User: Which surface of the Streptomyces SH3 domain-containing protein does this nanobody cover?

Target: MLGATVLTLGTILAATPVAGATDTVARDGRPAVENRGDFAVERSFTTWATNVNVRHNNADYARCNNSPSVANCPNVRGKVNPGESFEAWCQKRGSQTVGGNPYWVYIIRPNFSGWMASYYVDYPDHVLPDTPFC

Starting nanobody: QLQLVESGGGLVQAGGSMRLSCAASRNTKSDIMGWHRQAPGKQRELVAKILDGIPNYADSVKGRFTISRDNTKNTVYLQMNSLKVEDTAVYYCAAYSIRTRKDYWGQGTQVTVSS

Predicted complex (target, then binder):
């Protein structure tokens, strides 16, 4: 029996450019300069708690947005559970402290968005990284 | 699928004001809406975006520009005050569908600020 040198053909360390990373010409014929969907929120989070309410005020957006709390944001738009990621739009201090954390975060899920007490975000600090203040 | 049509651009003197409008072909209440601009020889940059009544602004326009949305008219506005020559650019309305993760862009409207 002769030993044959087997070359591993599955080596992926030679990083080939990913096929499909295609820059396209903009809709009106101009070159695409940067086409990342700048609206996409870059940071995702999860929760450690179950049935966390995501809130707004359907009758008075400004009251809720200016000072998040259960009282100012009475409408539950949806709930989040562990394993359900969400993106953060912005954060601010609300008028209600939850779990010793005075911050609230405006979160985005595919089917709803709204304010959530930052206490329920699975992150060790009160202020979330990569999330602007509003 | 979604068409965005800008209007309101033109020529304005420095220190002046102008309002841009963006009419959407469908309800965009659940979408992120915004304005970008591209000056000659520069990369396109975010100016303002709005989600659910919460605006976010580029630092260069904070305090001078205001984004707003009228959901009954499917229209987004950009009120531009205290205009500077460096605000001269093509302004693009844009939308991002959170559900489908797709971008939509208008054709742009020229804003020219003269000294």
């Amino acid at each position: 029996m002769l030993g044959a040198t087997v070359l591993t053909l599955g080596t992926i360390l030679a990083a080939t450019p990913v096929a499909g990373a295609t820059d396209t010409v903009a809709r009106d014929g101009r070159p695409a300069v940067e086409n990342r969907g700048d609206f996409a929120v870059e940071r995702s989070f999860t929760t450690w708690a179950t049935n966390v309410n995501v809130r707004h005020n359907n009758a008075d957006y400004a009251r809720c947005n200016n000072s998040p709390s259960v009282a100012n944001c009475p409408n539950v738009r949806g709930k989040v559970n562990p394993g359900e990621s969400f993106e953060a739009w912005c954060q601010k201090r609300g008028s209600q402290t939850v779990g010793g954390n005075p911050y609230w975060v405006y979160i985005i899920r595919p089917n709803f968005s709204g304010w959530m007490a930052s206490y329920y975000v699975d992150y060790p600090d009160h202020v979330l990284p990569d999330t602007p203040f509003c | 699928q979604l068409q965005l049509v800008e209007s309101g651009g033109g020529l304005v003197q420095a220190g002046g004001s102008m309002r841009l409008s963006c009419a959407a072909s469908r309800n965009t209440k659940s979408d992120i809406m915004g304005w970008h601009r591209q000056a000659p020889g520069k990369q396109r940059e975010l100016v303002a975006k709005i989600l659910d009544g919460i605006p976010n602004y580029a630092d260069s326009v904070k305090g001078r520009f205001t984004i707003s949305r009228d959901n009954t008219k499917n229209t987004v506005y950009l009120q531009m005050n205290s205009l500077k020559v460096e605000d001269t650019a093509v302004y693009y309305c844009a939308a991002y569908s959170i559900r489908t993760r797709k971008d939509y862009w208008g054709q742009g409207t020229q804003v020219t600020v003269s000294s």

Expert: It covers a hydrophobic patch on the target's strands, formed by Trp89, Tyr106, Ile108 and Trp115, with Phe39 in a loop on one side and helical Tyr61 and Asn65 on the other. All structures and outcomes here come from computation, not measurement. Numbering runs sequentially along each chain and follows no antibody scheme. The starting nanobody is the baseline until a mutant outranks it.

User: What happens with Ile32 to Ala and Asp52 to Phe?

Expert: Ile32 in CDR1 rests on target Phe39 and Trp89. Asp52 in CDR2 hydrogen-bonds to target Tyr61, Tyr106 and Ser113 and forms a salt bridge with Arg77. The mutant is predicted to be deleterious. The binder shifts, and Ala32 keeps both neighbors, but Phe52 retains only Tyr61 packing and a backbone bond with target Asn65. Lost polar bonds may contribute.

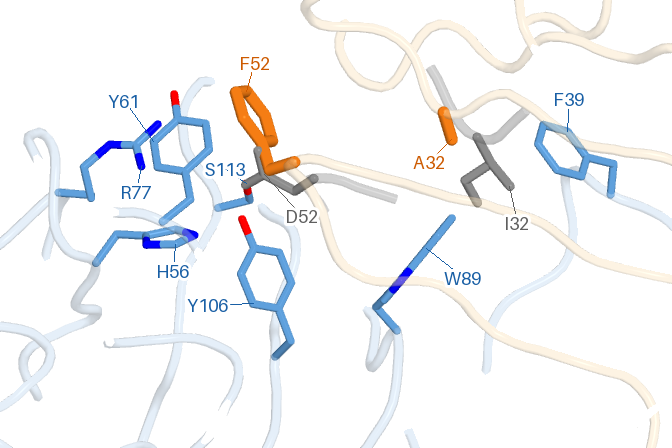
Asp52 to Phe and Ile32 to Ala, with old side chains gray, new ones orange, and target residues including Phe39, Tyr61 and Trp89 blue. These views use one predicted model apiece and draw its polar contacts as dashes; some don't hold up in repeat predictions, and the text doesn't count them.

User: And Asp52 to Leu with Ile98 to Leu?

Expert: Asp52 holds that polar network, while Ile98 in CDR3 touches target Ile108. This pair is expected to reduce affinity. Leu98 preserves its contact, so suspicion falls on Leu52, whose side chain cannot hydrogen-bond.

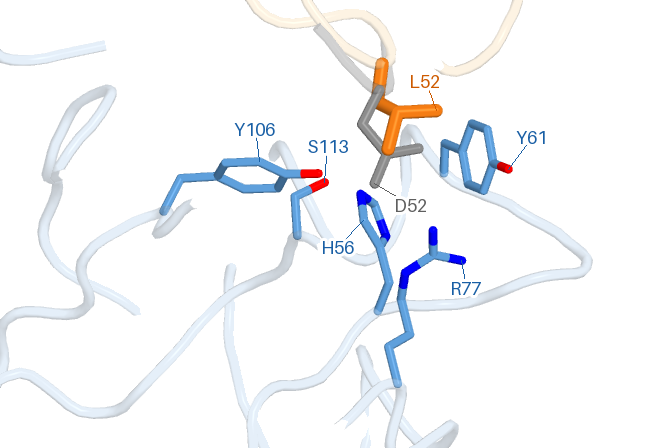
Asp52 to Leu beside target Tyr61, Arg77, Tyr106 and Ser113.

User: How about Ile54 to Met and Asp103 to Leu?

Expert: Ile54 in CDR2 nestles among target Asn65, Trp89, Tyr106, Trp115 and Cys134, and Asp103 in CDR3 grazes target Arg36. The prediction is neutral. Met54 adds target Cys90 and Leu103 lies against Arg36 and Phe39, but binder Asp52 loses its Tyr61 bond. More contact alone seems insufficient.

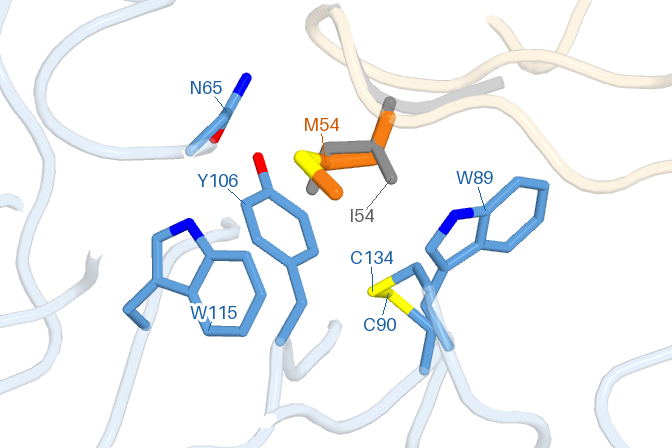
Ile54 to Met among target Trp89, Cys90 and Trp115.

User: What if Ile54 to Met comes with Lys49 to Trp?

Expert: Ile54 occupies that pocket, and Lys49 in CDR2 lies against target Phe39 and Trp89. The combination is computed to be unfavorable. Trp49 keeps both partners, but the binder moves and position 54 loses target Cys134 and its backbone bond with Trp89. The bulky indole may displace CDR2.

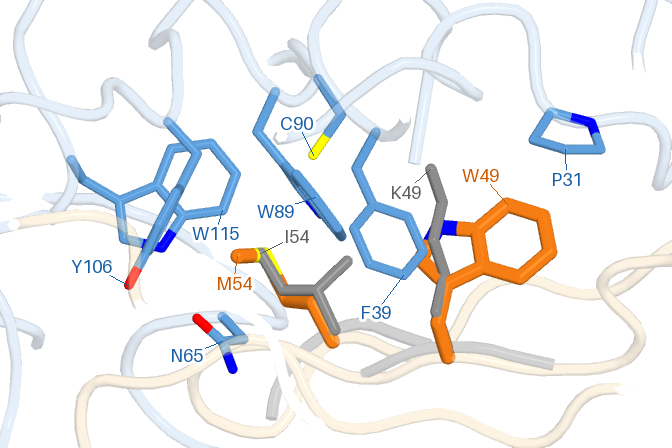
Ile54 to Met and Lys49 to Trp near target Phe39 and Trp89, with the old binder overlaid on the new pose.

User: What does Tyr96 to Arg do?

Expert: Tyr96 in CDR3 leans on target Phe39. The edit is predicted to boost binding, and this mutant becomes the baseline. Arg96 still meets Phe39, while binder Asp103 and Trp105 gain contact with target Phe39 and Asp38, respectively, although Asp52 loses its Tyr61 bond. Removing the rigid ring may let its neighbors settle against this loop.

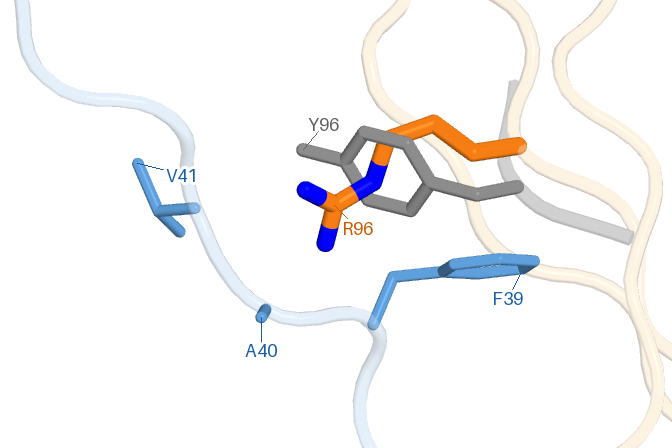
Tyr96 to Arg beside target Phe39, Ala40 and Val41.

User: And Arg96 to Leu with Asp103 to Glu?

Expert: Both old residues contact target Phe39. Predicted binding is essentially unchanged, so the baseline stays. Leu96 holds the ring while Glu103 only brushes it, suggesting that a positive charge at 96 is dispensable here.

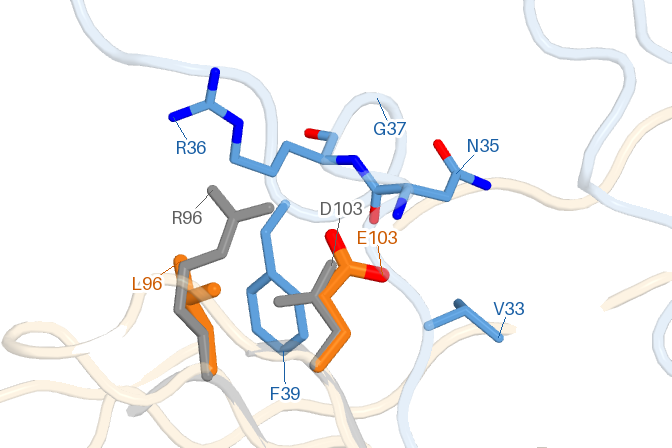
Arg96 to Leu and Asp103 to Glu near target Arg36 and Phe39, with the old binder overlaid on the new pose.

User: What about Lys49 to Arg and Ile98 to Met?

Expert: Lys49 touches target Phe39 and Trp89 and, in this baseline, pairs with Glu42. Ile98 meets target Ile108. These edits are predicted to diminish binding. The pose changes, yet those contacts survive and Arg49 adds target Ala40, so the contacts do not explain the loss.

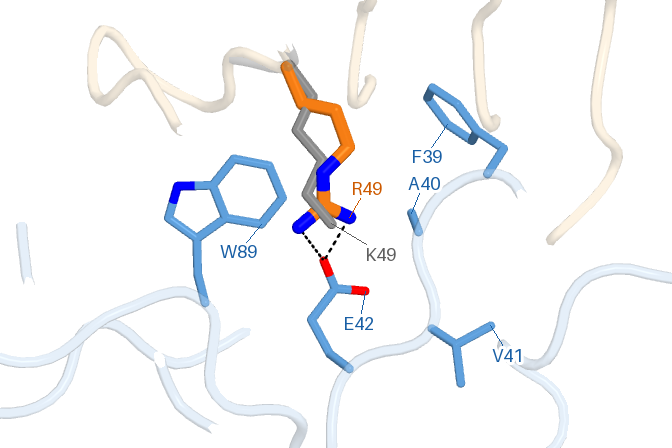
Lys49 to Arg near target Phe39, Glu42 and Trp89, with the old binder overlaid on the new pose.

User: How do Leu51 to Gln and Asn56 to Thr fare?

Expert: Both are in CDR2, where Leu51 covers target Trp89, Tyr106 and Ile108, and Asn56 touches Trp89. The mutant is predicted to be strongly deleterious. Its placement is too uncertain to describe contacts. Burying a polar amide on the hydrophobic patch is a plausible cost, though Thr56 may share the blame.

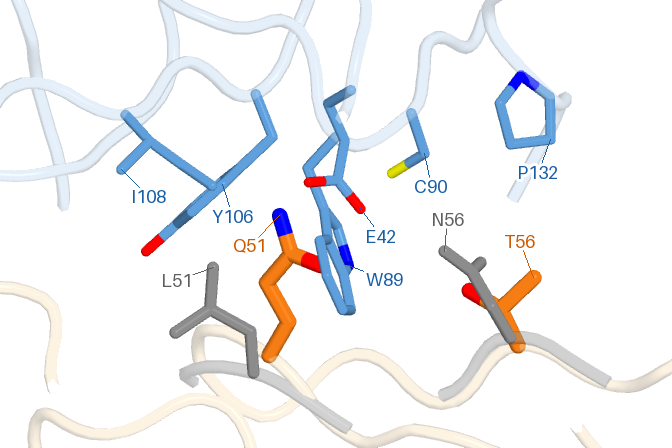
Leu51 to Gln and Asn56 to Thr near target Trp89, Tyr106 and Ile108, with the mutant overlaid on the earlier pose.

User: And Asn56 to Leu with Asp103 to Glu?

Expert: Asn56 sits against target Trp89, and Asp103 against Phe39. This pair is expected to enhance affinity greatly, and both edits enter the baseline. Leu56 spans target Trp89 and Pro132, Glu103 skims Phe39, and the repositioned binder forms salt bridges from Arg96 to target Glu42 and Glu87. Leucine probably suits those nonpolar rings better than an amide does, though neither edit is isolated.

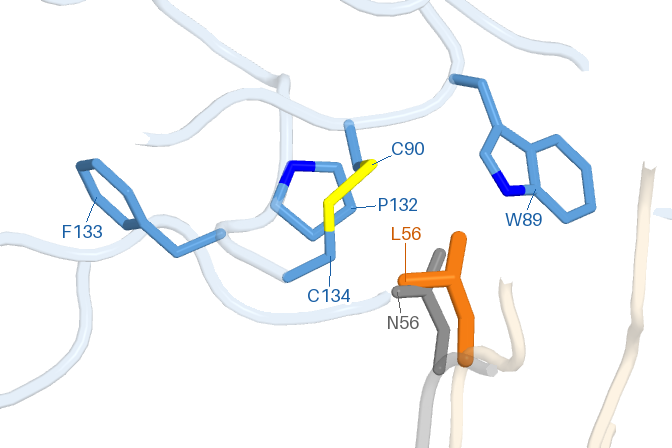
Asn56 to Leu beside target Trp89 and Pro132.

User: What follows from Leu51 to Asp and Asp52 to Ile?

Expert: Leu51 covers the hydrophobic patch, and Asp52 bonds with target Asn65, Arg77, Tyr106 and Ser113. The result is computed to be highly unfavorable. Asp51 hydrogen-bonds to target Tyr106 but leaves Ile108, and Ile52 touches only Tyr61. The binder shifts, separating its Arg96 from target Glu42. Each new side chain probably has the opposite polarity to what its site prefers.

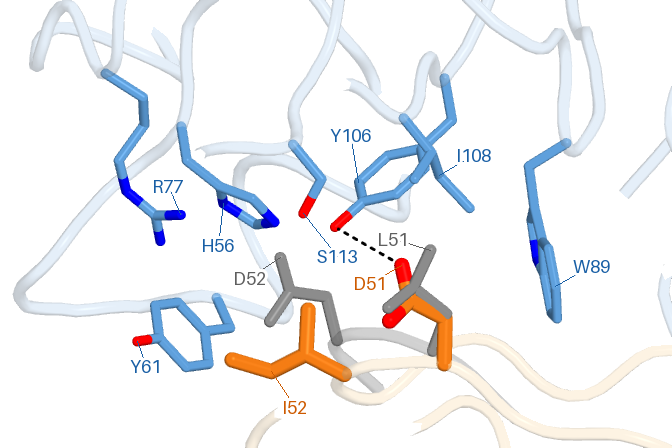
Leu51 to Asp and Asp52 to Ile near target Tyr61, Trp89 and Tyr106.

User: How about Ala95 to Leu and Ile98 to Tyr?

Expert: In CDR3, Ala95 scarcely reaches target Phe39, while Ile98 now contacts Ile108 and Pro110. Reduced affinity is expected. Leu95 adds no contact, and in a shifted pose Tyr98 lies along target Pro110, Asn111 and Phe112, bonding to the Asn111 backbone. Leaving Ile108 or accommodating a larger residue at 95 may be costly.

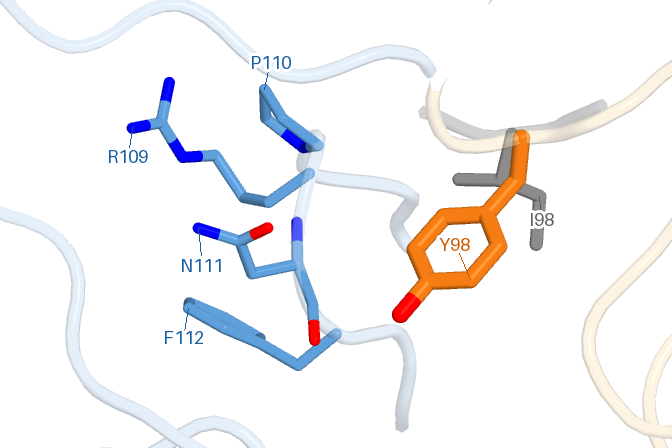
Ile98 to Tyr near target Pro110, Asn111 and Phe112, with the old binder overlaid on the new pose.

User: What does Leu56 to Met do?

Expert: Leu56 bridges target Trp89 and Pro132. The edit is predicted to be deleterious. Met56 reaches both, but binder Arg96 loses target Glu42, and binder Glu103 approaches the like-charged target Asp38. Leucine's branched shape may matter as well as its hydrophobicity.

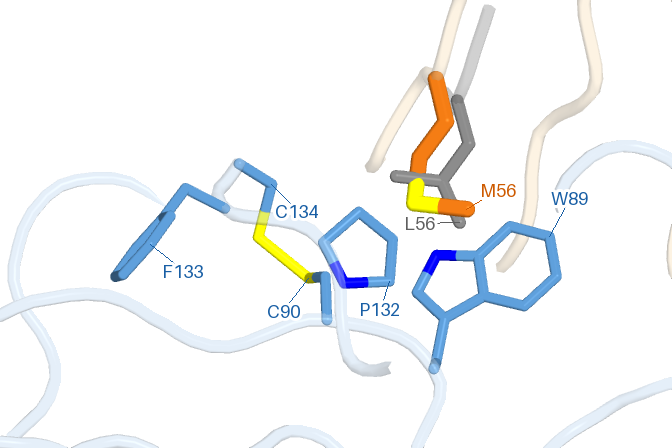
Leu56 to Met beside target Trp89 and Pro132.

User: And Asp52 to Lys with Arg96 to Lys?

Expert: Asp52 pairs with target Arg77, and Arg96 with target Glu42 and Glu87. The mutant is predicted to be neutral. Those salt bridges disappear, but Lys96 keeps target Phe39, and Lys52 bonds to Tyr61 and touches Tyr106 despite the nearby Arg77. Packing and hydrogen bonding may count for more than charge here.

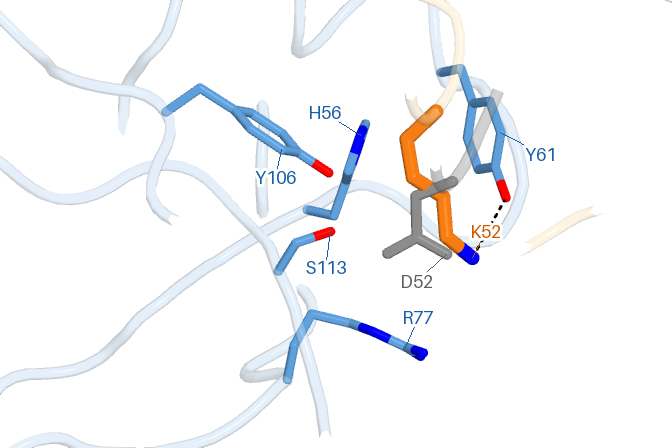
Asp52 to Lys beside target Tyr61, Arg77 and Tyr106.

User: What about Ile32 to Met and Asp52 to Ser?

Expert: Ile32 contacts target Phe39 and Trp89, and Asp52 bonds to Arg77, Tyr106 and Ser113. Computed binding stays about level. As the binder shifts, Met32 loses Phe39 and Arg96 loses target Glu87. Ser52 still touches and hydrogen-bonds to Tyr106 and keeps the backbone bond with target Asn65, which may suffice.

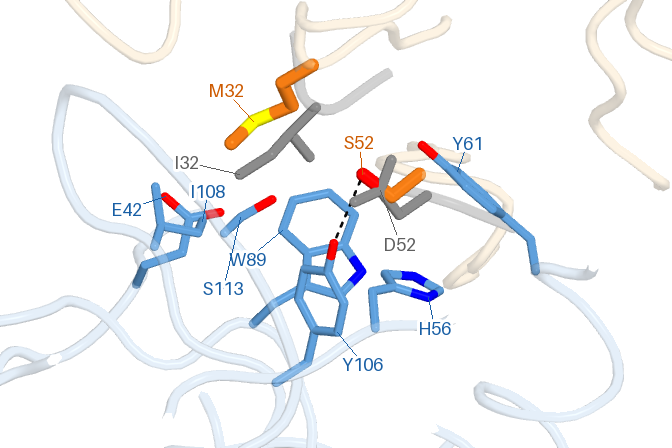
Ile32 to Met and Asp52 to Ser near target Trp89 and Tyr106.

User: How does Asp52 to Trp compare?

Expert: Asp52 makes its polar bonds while resting against target Tyr61 and Tyr106. No real change in affinity is expected. Trp52 lies against both tyrosines and Arg77, and bonds to target Ser113. Like Lys and Ser, it retains Tyr106 contact and a side-chain hydrogen bond, which may distinguish them from Phe, Leu and Ile.

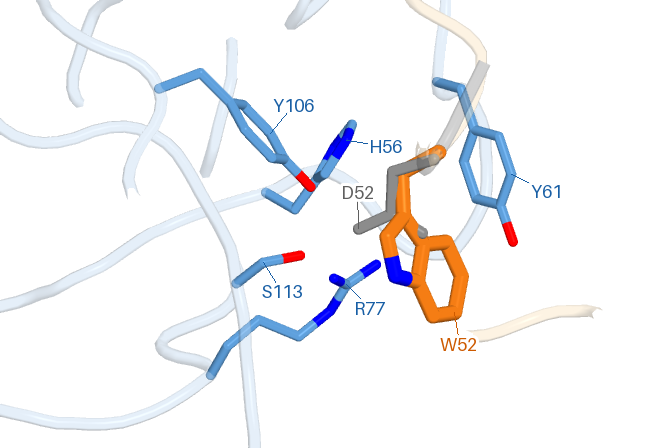
Asp52 to Trp among target Tyr61, Arg77, Tyr106 and Ser113.

User: And Glu103 to Leu?

Expert: Glu103 makes only glancing contact with target Phe39. This edit is computed to be neutral. Leu103 settles on target Phe39 and Ala40, but binder Arg96 loses its bridge to Glu42, perhaps offsetting the added packing.

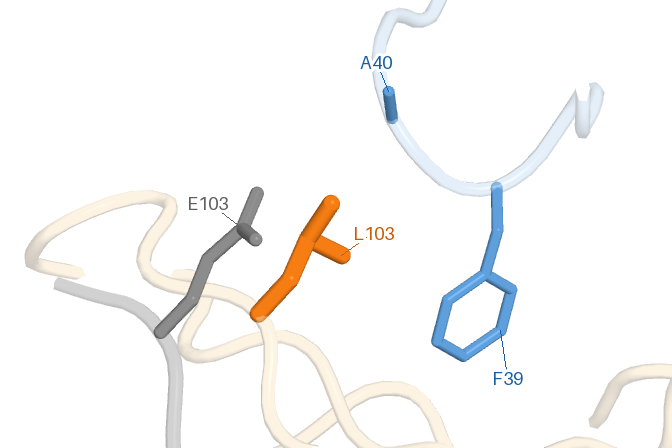
Glu103 to Leu beside target Phe39 and Ala40.

User: What happens with Ile54 to Leu and Ile98 to Lys?

Expert: Ile54 fills the pocket by target Trp89 and Trp115, and Ile98 touches Ile108 and Pro110. The pair is predicted to be beneficial and joins the baseline. Leu54 keeps its pocket contacts except Cys134, while Lys98 retains Ile108 and bonds to target Ser113. The pose adjusts, bringing binder Arg99 onto Pro110 and parting Asp52 from target Arg77. Lysine's nonpolar stem and polar tip may suit this edge of the patch, but either edit could be responsible.

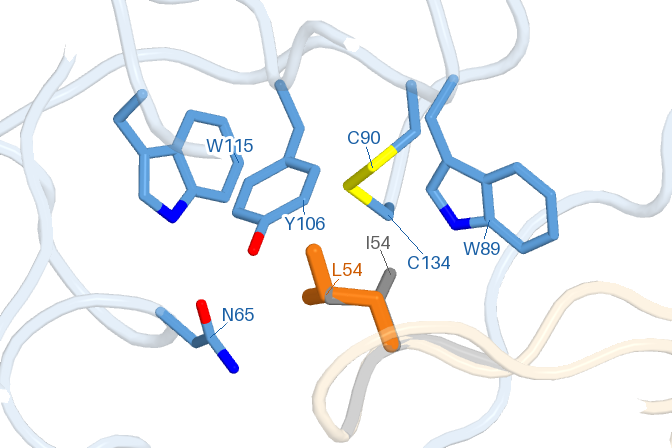
Ile54 to Leu among target Trp89, Tyr106 and Trp115, with the old binder overlaid on the new pose.

User: Which design ranks highest overall?

Expert: The one carrying Ile54 to Leu, Asn56 to Leu, Tyr96 to Arg, Ile98 to Lys and Asp103 to Glu. It is predicted to bind far better than the starting nanobody, with a confidently modelled interface.

Its sequence: QLQLVESGGGLVQAGGSMRLSCAASRNTKSDIMGWHRQAPGKQRELVAKILDGLPLYADSVKGRFTISRDNTKNTVYLQMNSLKVEDTAVYYCAARSKRTRKEYWGQGTQVTVSS

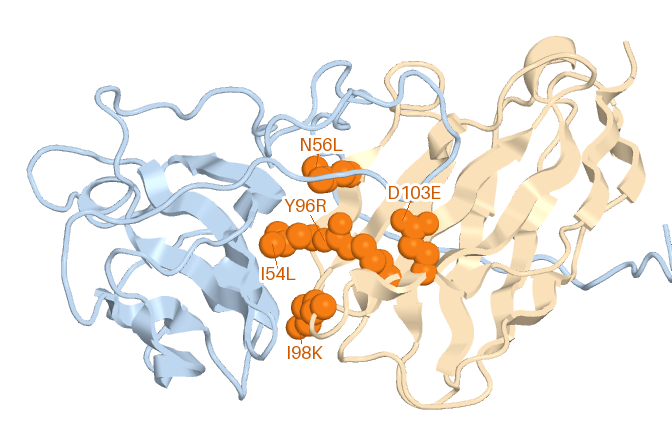
The whole final complex, with the target pale blue, the binder pale orange and side chains that differ from the start as orange spheres.

User: What does this target want from a binder?

Expert: The predictions favor leucines at binder positions 51, 54 and 56 around target Trp89, together reaching Tyr106, Ile108, Trp115 and Pro132. At binder 52, they favor a side chain that can hydrogen-bond while touching target Tyr106, with considerable freedom in size and charge.

Target Phe39 is covered by binder Ile32, His36, Ala94 and Arg96. Arg is preferred to Tyr at 96, though Leu and Lys appear tolerated. The highest-ranked design also has Lys49 pairing with target Glu42 and Lys98 reaching target Ile108 and Ser113, while binder 103 is permissive.

The predictions disfavor Met at 56. On the less certain evidence of paired edits, they also argue against polar residues at 51, purely hydrophobic ones at 52, larger ones at 49, and added bulk at 95 and 98 together.